# Reshaping a minibinder against a Roseivirga STAS/SEC14 protein

The surface this binder covers is mostly helical, with an oily patch bordered by charged side chains and a few loop residues. It belongs to a STAS/SEC14 domain-containing protein from Roseivirga pacifica, and the binder is a helical minibinder of 82 residues.

Target sequence: MSAVITGSWKSYDYHREHDVLVVSTRGERGFSKVASQSIDMWRQIEKECQVNSLHKVLILSEMKGRLKPSDSFQIVEFISKCKIDPILVLAIVASDPHAYDDIKFSEAVAKRRRMIFRAFDSEKAAKAWLKMK

Starting binder: SEEEARKEAEEYLRDALELIKKFDDPEELVKLLIKSFFGHIENKEIAYDVLEEVRKELKKKNKKIYEIFSTIRKEKVKKQKQ

Backbone model:
């Protein structure tokens, strides 16, 4: 399964590797609507996981621009409400140090919502954590 | 402009702190917020000015977060002097 979805300032595509939905994101974050655009992507991820009985998601992020902490709160709250059985297991990879720091804030918020979410700066480490071969 | 950069820096901290106030254990979130803030704001003079302004506001509004903020700010100031 593979698809590409694009917008005015970011795009993403996804495919399945074994029992993991792998999502690649690219583009540049704007000044506004950052949370809503991420939420739109997460609605699609939820749908794909439900249709294909997947619950492990790996996001490979090459987004440019910064994710504000206030946007992180909104995005994580939405993810926490996604209906993914038995439970979402989420790994997000960002090799850019600033993007990684932004995602580490999201990880801290997610921990307080009892989510299984980890930030990585290495795709290899993320795949190992997800037990991908 | 410098004025726009200063407003952006103020909103960055204030918006996040309004949400962080709702947590029982805000220390890790405040630490990560300040790290993210200094990574975001290129002009260090603006960053320190805004950080001090927000710290003073917290003294009146939220003593717990004020103390966390003050400890972390002192560490950032010491590192910059090296």
């Amino acid at each position: 399964m593979s698809a590409v979805i694009t917008g005015s300032w970011k795009s993403y595509d996804y495919h399945r590797e074994h029992d993991v939905l792998v999502v690649s994101t690219r583009g540049e974050r704007g000044f506004s609507k950052v949370a809503s655009q991420s939420i739109d992507m997460w609605r699609q991820i939820e749908k794909e996981c439900q249709v294909n009985s997947l619950h492990k998601v790996l996001i490979l992020s090459e987004m440019k621009g910064r994710l504000k902490p206030s946007d992180s709160f909104q995005i994580v709250e939405f993810i926490s409400k996604c209906k993914i059985d038995p439970i979402l297991v989420l790994a997000i990879v960002a090799s850019d140090p600033h993007a990684y720091d932004d995602i580490k804030f999201s990880e801290a918020v997610a921990k307080r919502r009892r989510m299984i979410f980890r930030a990585f700066d290495s795709e290899k480490a993320a795949k190992a954590w997800l037990k991908m071969k | 402009s410098e004025e726009e950069a200063r407003k952006e820096a103020e909103e960055y901290l204030r918006d996040a702190l309004e949400l962080i106030k709702k947590f029982d254990d805000p220390e890790e979130l405040v630490k990560l917020l300040i790290k993210s803030f200094f990574g975001h704001i290129e002009n260090k003079e603006i960053a320190y000015d805004v950080l001090e302004e927000v710290r003073k506001e917290l003294k009146k509004k939220n003593k717990k977060i004020y103390e966390i903020f003050s400890t972390i700010r002192k560490e950032k100031v010491k590192k910059q002097k090296q």

The target's Pro69, Phe73, Phe105, Ala108 and Val109 form the oily patch, with Arg66, Lys68, Asp101, Asp102 and Arg112 around it. The binder meets them with its first two helices and the connecting loop. Every structure and binding outcome here is predicted, and nothing has been measured. Each trial alters the current lead, initially the starting binder, and is compared with it.

## Trial 1: Ile20Arg

The predicted verdict on Ile20Arg is much weaker binding. Ile20, in the binder's first helix, rests against the target's Phe73 and Phe105, whereas the variant cannot be placed reliably. A charged side chain probably suits these aromatic rings poorly.

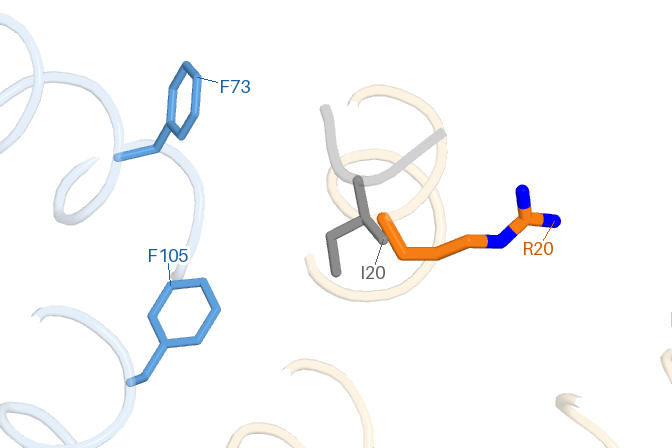
Ile20Arg beside target Phe73 and Phe105, with the old side chain gray, the new one orange and target residues blue. Dashes in these pictures mark polar contacts in a single prediction; only those that persist from model to model count as bonds in the text.

## Trial 2: Leu29Asn

Leu29Asn sharply reduces predicted engagement relative to the current lead. From the binder's second helix, Leu29 touches the target's Phe105, Ala108, Val109 and Arg112. With asparagine, no dependable binding mode emerges, perhaps because a short polar side chain cannot cover that largely greasy stretch.

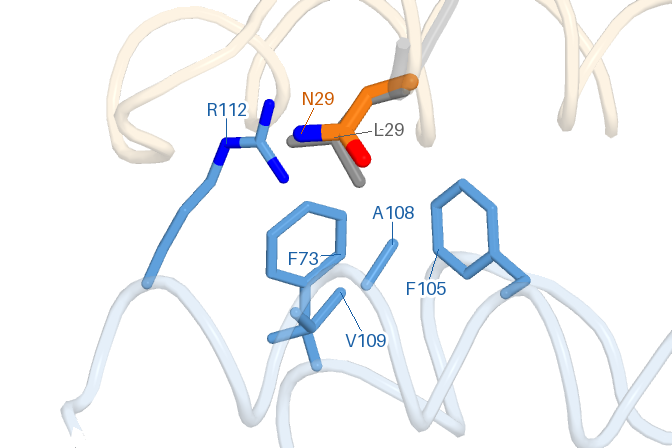
Leu29Asn overlaid on the earlier design's pose, near target Phe105, Ala108, Val109 and Arg112.

## Trial 3: Phe23Lys, Leu32Trp, Leu33Asp and Gly39Leu

Introduced together, Phe23Lys, Leu32Trp, Leu33Asp and Gly39Leu are a major setback for predicted binding. In the current lead, the binder's Phe23 lies against target Phe73 and Arg112, Leu32 against target Phe105, and Leu33 against target Pro69. The backbone of binder Gly39 hydrogen-bonds to target Arg66. The variant's placement is uncertain, and either the new charges or the added bulk could be responsible.

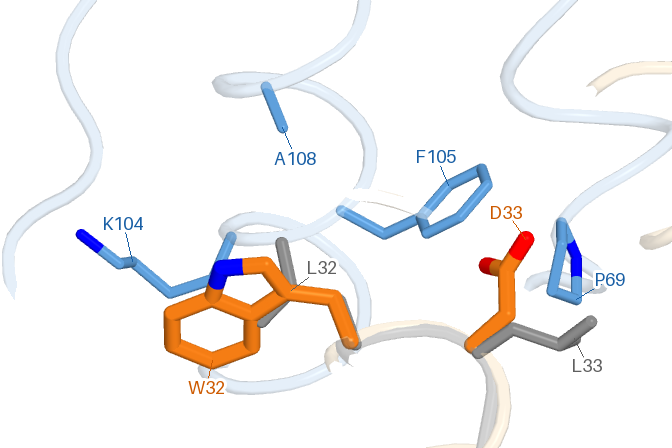
Leu32Trp and Leu33Asp overlaid on the earlier design's pose, near target Pro69 and Phe105.

## Trial 4: Leu33Phe

The Leu33Phe variant is predicted to lower affinity greatly. The binder's Leu33 fits against the target's Pro69, but with phenylalanine the complex has no trustworthy arrangement. Both side chains are hydrophobic, so size or shape is the likelier problem.

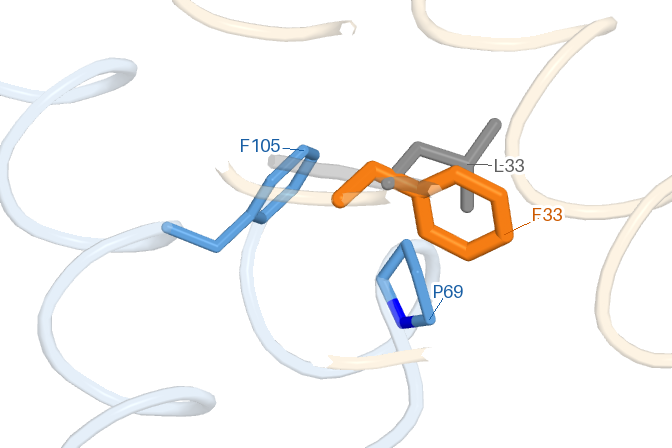
Leu33Phe beside target Pro69 and Phe105.

## Trial 5: Leu29Glu, Lys35Phe, Ser36Asn and Gly39Asp

With Leu29Glu, Lys35Phe, Ser36Asn and Gly39Asp, the modelled interaction is about as strong as before. Binder Glu29 gives up leucine's contacts with target Phe105, Ala108 and Val109, but touches target Phe73 and forms a salt bridge to target Arg112, which binder Glu28 no longer does. Binder Asn36 leans on target Phe105, where serine hydrogen-bonded to target Asp102. The binder's Phe35 and Asp39 lose the links to target Asp101 and Arg66.

Gains may offset losses, and position 29 evidently can be polar in some settings. The current lead stays.

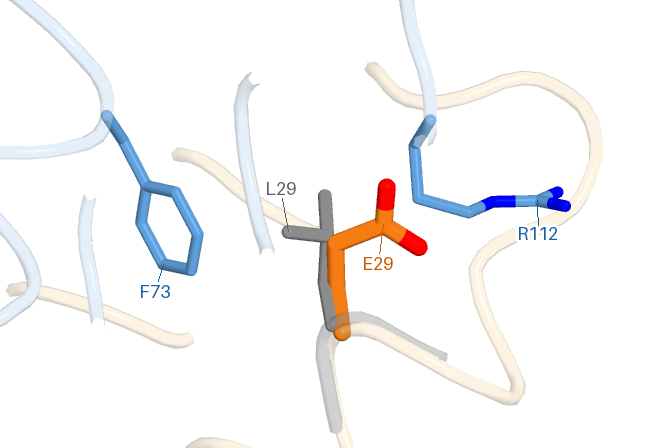
Leu29Glu near target Phe73 and Arg112, with the old binder overlaid on the new pose.

## Trial 6: Tyr12Arg

Should the binder carry Tyr12Arg, its affinity is expected to fall steeply. Tyr12, in the first helix, lies against the target's Lys68 and Pro69, and the variant finds no convincing fit. Arginine removes a broad ring and brings positive charge near a lysine, either of which could hurt.

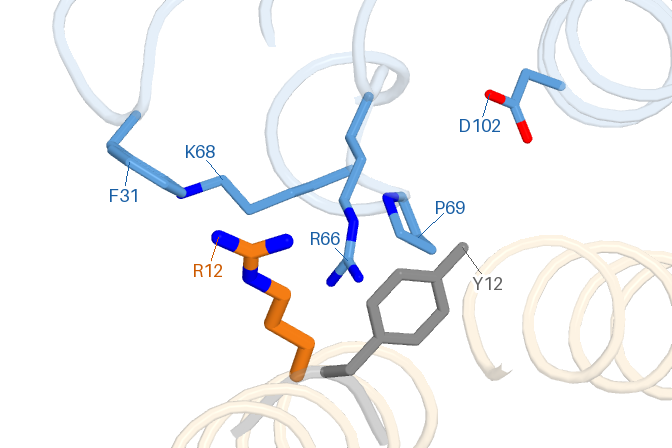
Tyr12Arg among target Arg66, Lys68 and Pro69.

## Trial 7: Leu33Tyr

For Leu33Tyr, the computed verdict is weaker binding. Tyrosine keeps leucine's contact with target Pro69 and also reaches target Phe105. Binder Asp15 gains hydrogen bonds to target Ser70, and binder Leu32 meets target Lys104. These additions do not explain the decline, though both aromatic replacements suggest that leucine's shape fits better here.

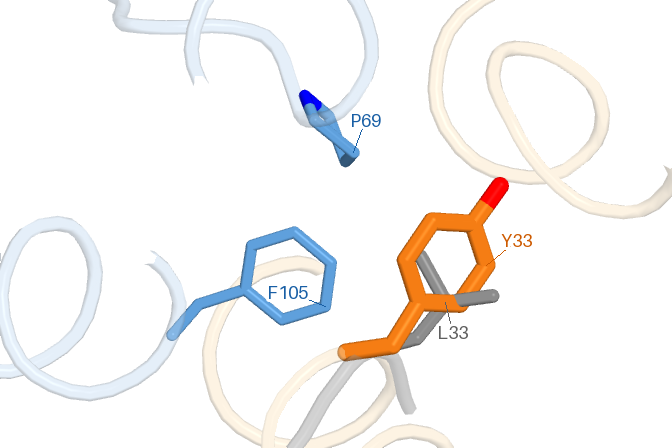
Leu33Tyr beside target Pro69 and Phe105.

## Trial 8: Asp15Glu, Ile20Gln, Glu28Arg and Leu29Met

The joint effect of Asp15Glu, Ile20Gln, Glu28Arg and Leu29Met is far poorer predicted engagement, with no reliable docking. Binder Asp15 only grazes target Ser70, but Ile20 and Leu29 cover the oily patch, and Glu28 pairs with target Arg112. Reversing that charge or making position 20 polar could be costly, though neither is isolated.

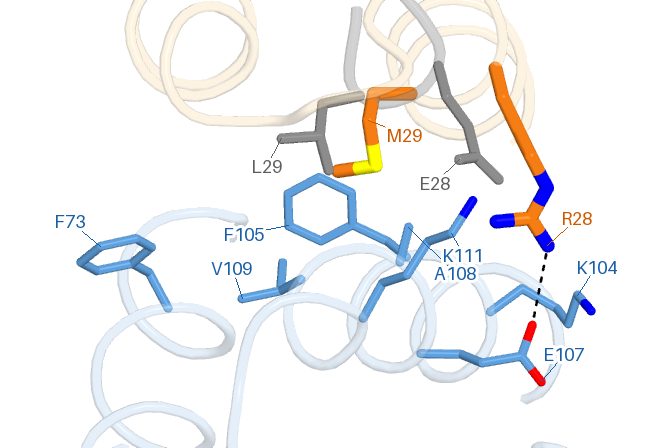
Leu29Met and Glu28Arg near target Phe105, Ala108, Val109 and Lys111.

## Trial 9: Ala16Ser, Leu19Phe, Glu28Asp and Leu29Ile

Brought into the binder together, Ala16Ser, Leu19Phe, Glu28Asp and Leu29Ile set predicted binding far back. Binder Ala16 normally touches target Pro69, and binder Leu19 meets target Ser70 and Phe73. On the second helix, aspartate shortens the reach toward target Arg112, while isoleucine shifts a branch at the oily patch. The variant's position is unresolved, so these seemingly conservative changes cannot be judged separately.

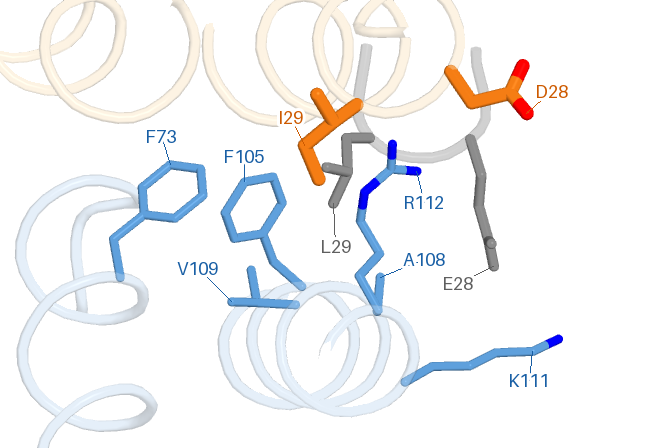
Leu29Ile and Glu28Asp near target Phe105, Val109 and Arg112.

## Trial 10: Leu19Gln

The Leu19Gln variant is predicted to enhance affinity. Glutamine, on the binder's first helix, keeps leucine's contact with target Phe73 and drops the one with target Ser70. Its polar tip may suit the edge of the patch, although no new contact explains the gain. This variant becomes the current lead.

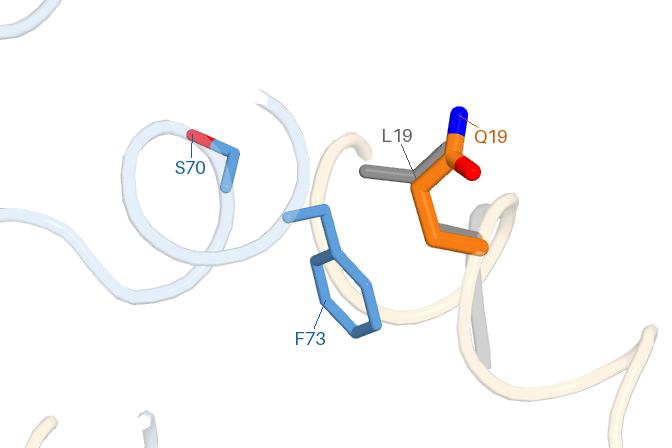
Leu19Gln beside target Ser70 and Phe73.

## Trial 11: Tyr12Ile, Leu32Gln, Lys35Arg and Ser36Tyr

Under Tyr12Ile, Leu32Gln, Lys35Arg and Ser36Tyr, the predicted interaction is badly undermined. Binder Ile12 loses tyrosine's hold on target Lys68 and Pro69. The binder's Gln32 still meets target Phe105, its Arg35 still pairs with target Asp101, and its Tyr36 reaches target Arg66 and Pro69. The binder's loop also loosens around target Arg112. Losing Tyr12 is a plausible cause, given trial 6, but the other changes may contribute.

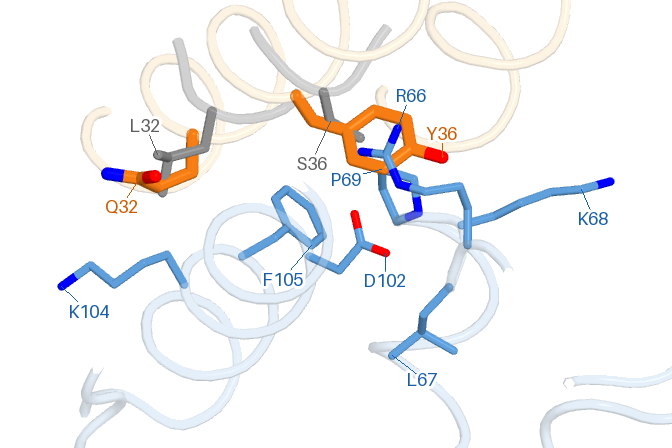
Ser36Tyr and Leu32Gln near target Arg66, Pro69 and Phe105.

## Trial 12: Ser36Asn

If the binder carries Ser36Asn, its predicted affinity rises substantially. In the current lead, Ser36 only brushes the target's Pro69 and Asp102. Asparagine settles against target Asp101 and hydrogen-bonds to its backbone, while binder Glu28 gains a salt bridge to target Lys111.

The longer amide probably reaches a partner that serine cannot. The same change made no such bond in trial 5, so its surroundings seem to matter. It joins Gln19 in the current lead.

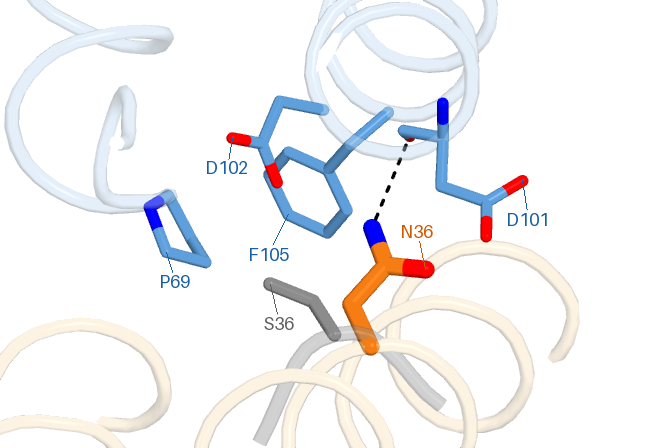
Ser36Asn near target Asp101, Asp102 and Phe105.

## Trial 13: Asp15Gly, Ala16Asn, Gln19Ile and Phe23Thr

The predicted verdict on Asp15Gly, Ala16Asn, Gln19Ile and Phe23Thr is much weaker binding. These binder positions face the target's Ser70, Pro69, Phe73 and Arg112, and the variant has no credible placement. Glycine may loosen the first helix, asparagine may crowd the proline, and threonine offers less surface than phenylalanine, but their effects are inseparable here.

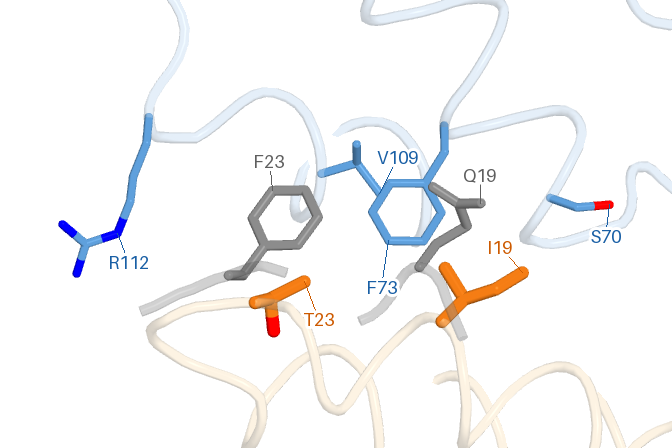
Phe23Thr and Gln19Ile near target Ser70, Phe73 and Arg112.

## Trial 14: Phe23Ile

Phe23Ile leaves predicted engagement comparable to the current lead. In the binder's loop, isoleucine still touches target Arg112 but no longer target Phe73. That arginine also loses its salt bridges to binder Asp25 and Glu28 and its contact with binder Leu29. The contacts do not explain the tie, but a ring appears dispensable here. Phe23 is retained.

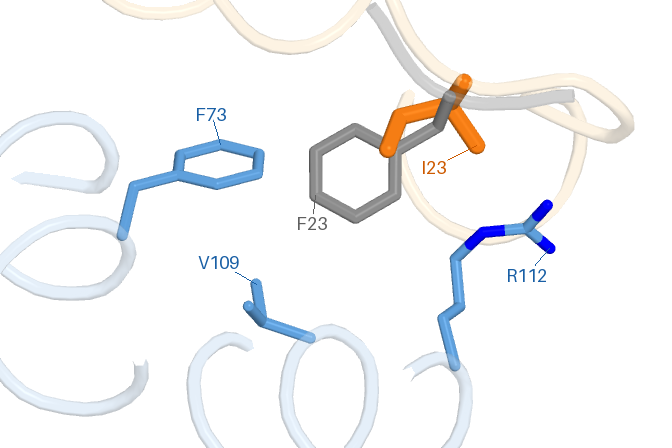
Phe23Ile near target Phe73, Val109 and Arg112.

## Trial 15: Gly39Ser, His40Tyr, Lys63Pro and Arg73Ile

Introduced as a set, Gly39Ser, His40Tyr, Lys63Pro and Arg73Ile improve predicted binding. Binder Gly39 now only skims the target's Arg66 and His98, whereas serine hydrogen-bonds to Arg66 through both backbone and side chain. Binder Tyr40 keeps histidine's contact with that arginine and extends to target Lys68, plausibly because a broad ring suits these long side chains.

Binder positions 63 and 73, in the fourth helix, make no lasting target contact before or after. No single change can take the credit, and all four enter the current lead.

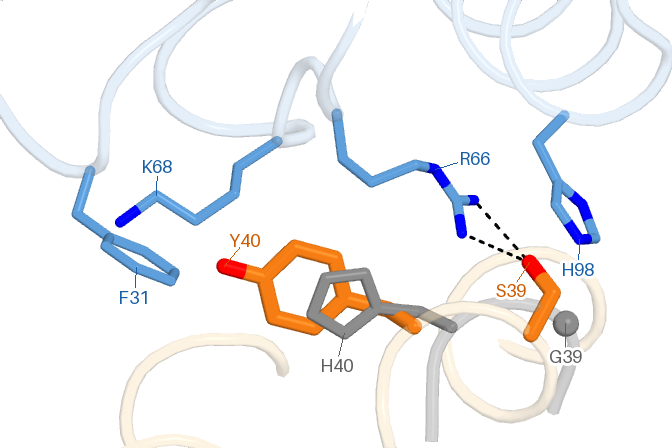
His40Tyr and Gly39Ser near target Arg66, Lys68 and His98.

## Trial 16: Glu8Tyr, Phe23Glu, Asp25Tyr and Glu28Trp

The variant with Glu8Tyr, Phe23Glu, Asp25Tyr and Glu28Trp is computed to lower affinity sharply. Binder Tyr25 spreads over target Phe73, Val109 and Arg112, and binder Trp28 touches target Ala108, but both salt bridges to Arg112 vanish. Binder Glu23 holds that arginine only through its backbone, and binder Tyr8 loses a faint contact with target Phe31.

The binder's Ile20 and Leu29 also lose contacts with the oily patch. Since trial 14 tolerates losing the salt bridges, this wider disruption may matter more.

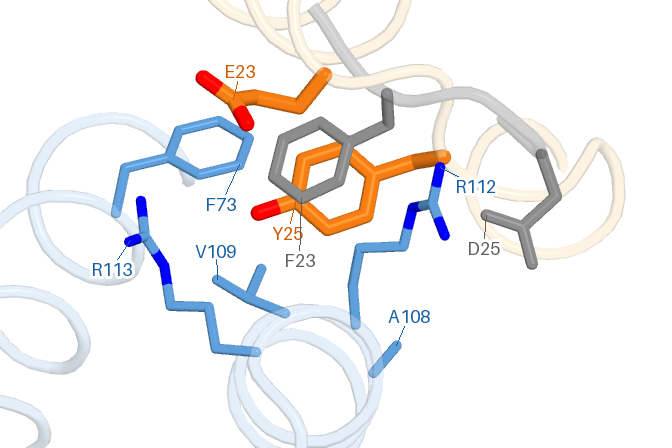
Asp25Tyr and Phe23Glu near target Phe73, Val109 and Arg112.

## Trial 17: Ala5Ile, Asp15Pro, Gln19Tyr and Phe23Tyr

With Ala5Ile, Asp15Pro, Gln19Tyr and Phe23Tyr, predicted binding strength is essentially undisturbed. Binder Ile5 makes no steady target contact, and binder Pro15, like aspartate, just grazes target Ser70. Binder Tyr19 touches that serine as well as target Phe73. Binder Tyr23 keeps the Phe73 contact and hydrogen-bonds to the backbone of target Val109, perhaps offsetting the links that the binder loses to target Arg112. The current lead stays.

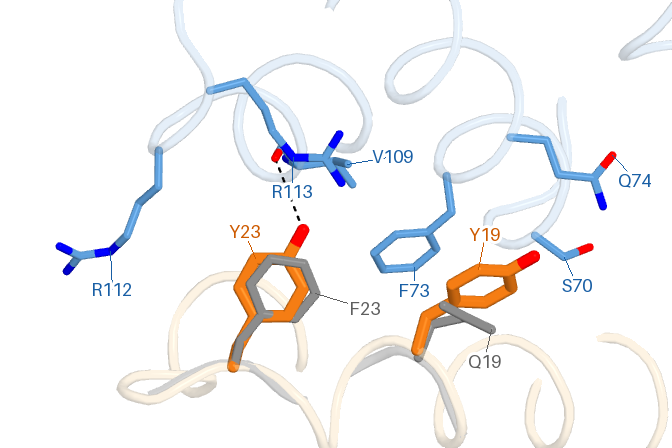
Phe23Tyr and Gln19Tyr near target Ser70, Phe73, Val109 and Arg112.

## The resulting design

The best design overall comes from trial 15 and carries Leu19Gln, Ser36Asn, Gly39Ser, His40Tyr, Lys63Pro and Arg73Ile. It is predicted to bind far better than the starting binder, with a confidently modelled interface.

Final binder: SEEEARKEAEEYLRDALEQIKKFDDPEELVKLLIKNFFSYIENKEIAYDVLEEVRKELKKKNPKIYEIFSTIIKEKVKKQKQ

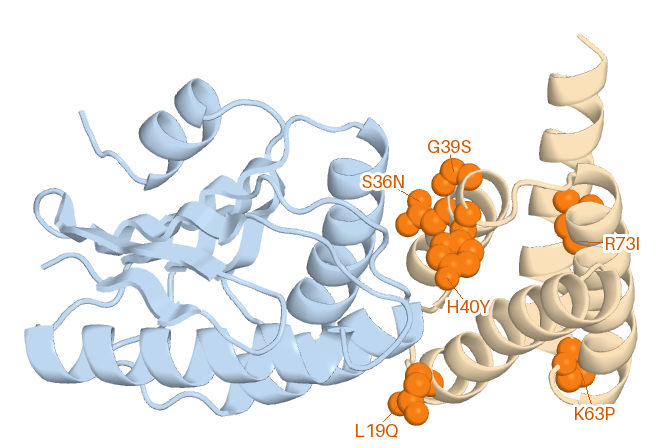
The final complex, with the target pale blue, the binder pale orange and side chains that differ from the start as orange spheres.

## What this target wants from a binder

The predictions favor a closely fitted hydrophobic center. On the binder, that means Tyr12 against target Lys68 and Pro69, Ile20 against target Phe73, Leu33 against target Pro69, and Leu29 across target Phe105, Ala108 and Val109. The binder's Ala16 and Leu32 complete this surface, though neither is tested alone. Phenylalanine and isoleucine serve about equally at position 23.

Around that center, they favor polar side chains with enough reach: binder Gln19 beside target Phe73, and binder Asn36 at the backbone of target Asp101. The binder's Ser39 and Tyr40 appear to suit target Arg66 and Lys68, although they improve the prediction only as part of a group. Binder Lys35 pairs with target Asp101, and binder Asp25 and Glu28 with target Arg112, but these salt bridges can be lost in variants that tie.

The predictions argue against arginine at binder positions 12 and 20, asparagine at 29, and phenylalanine or tyrosine at 33. They also caution against replacing several central residues at once, or assuming that more contacts make a better design.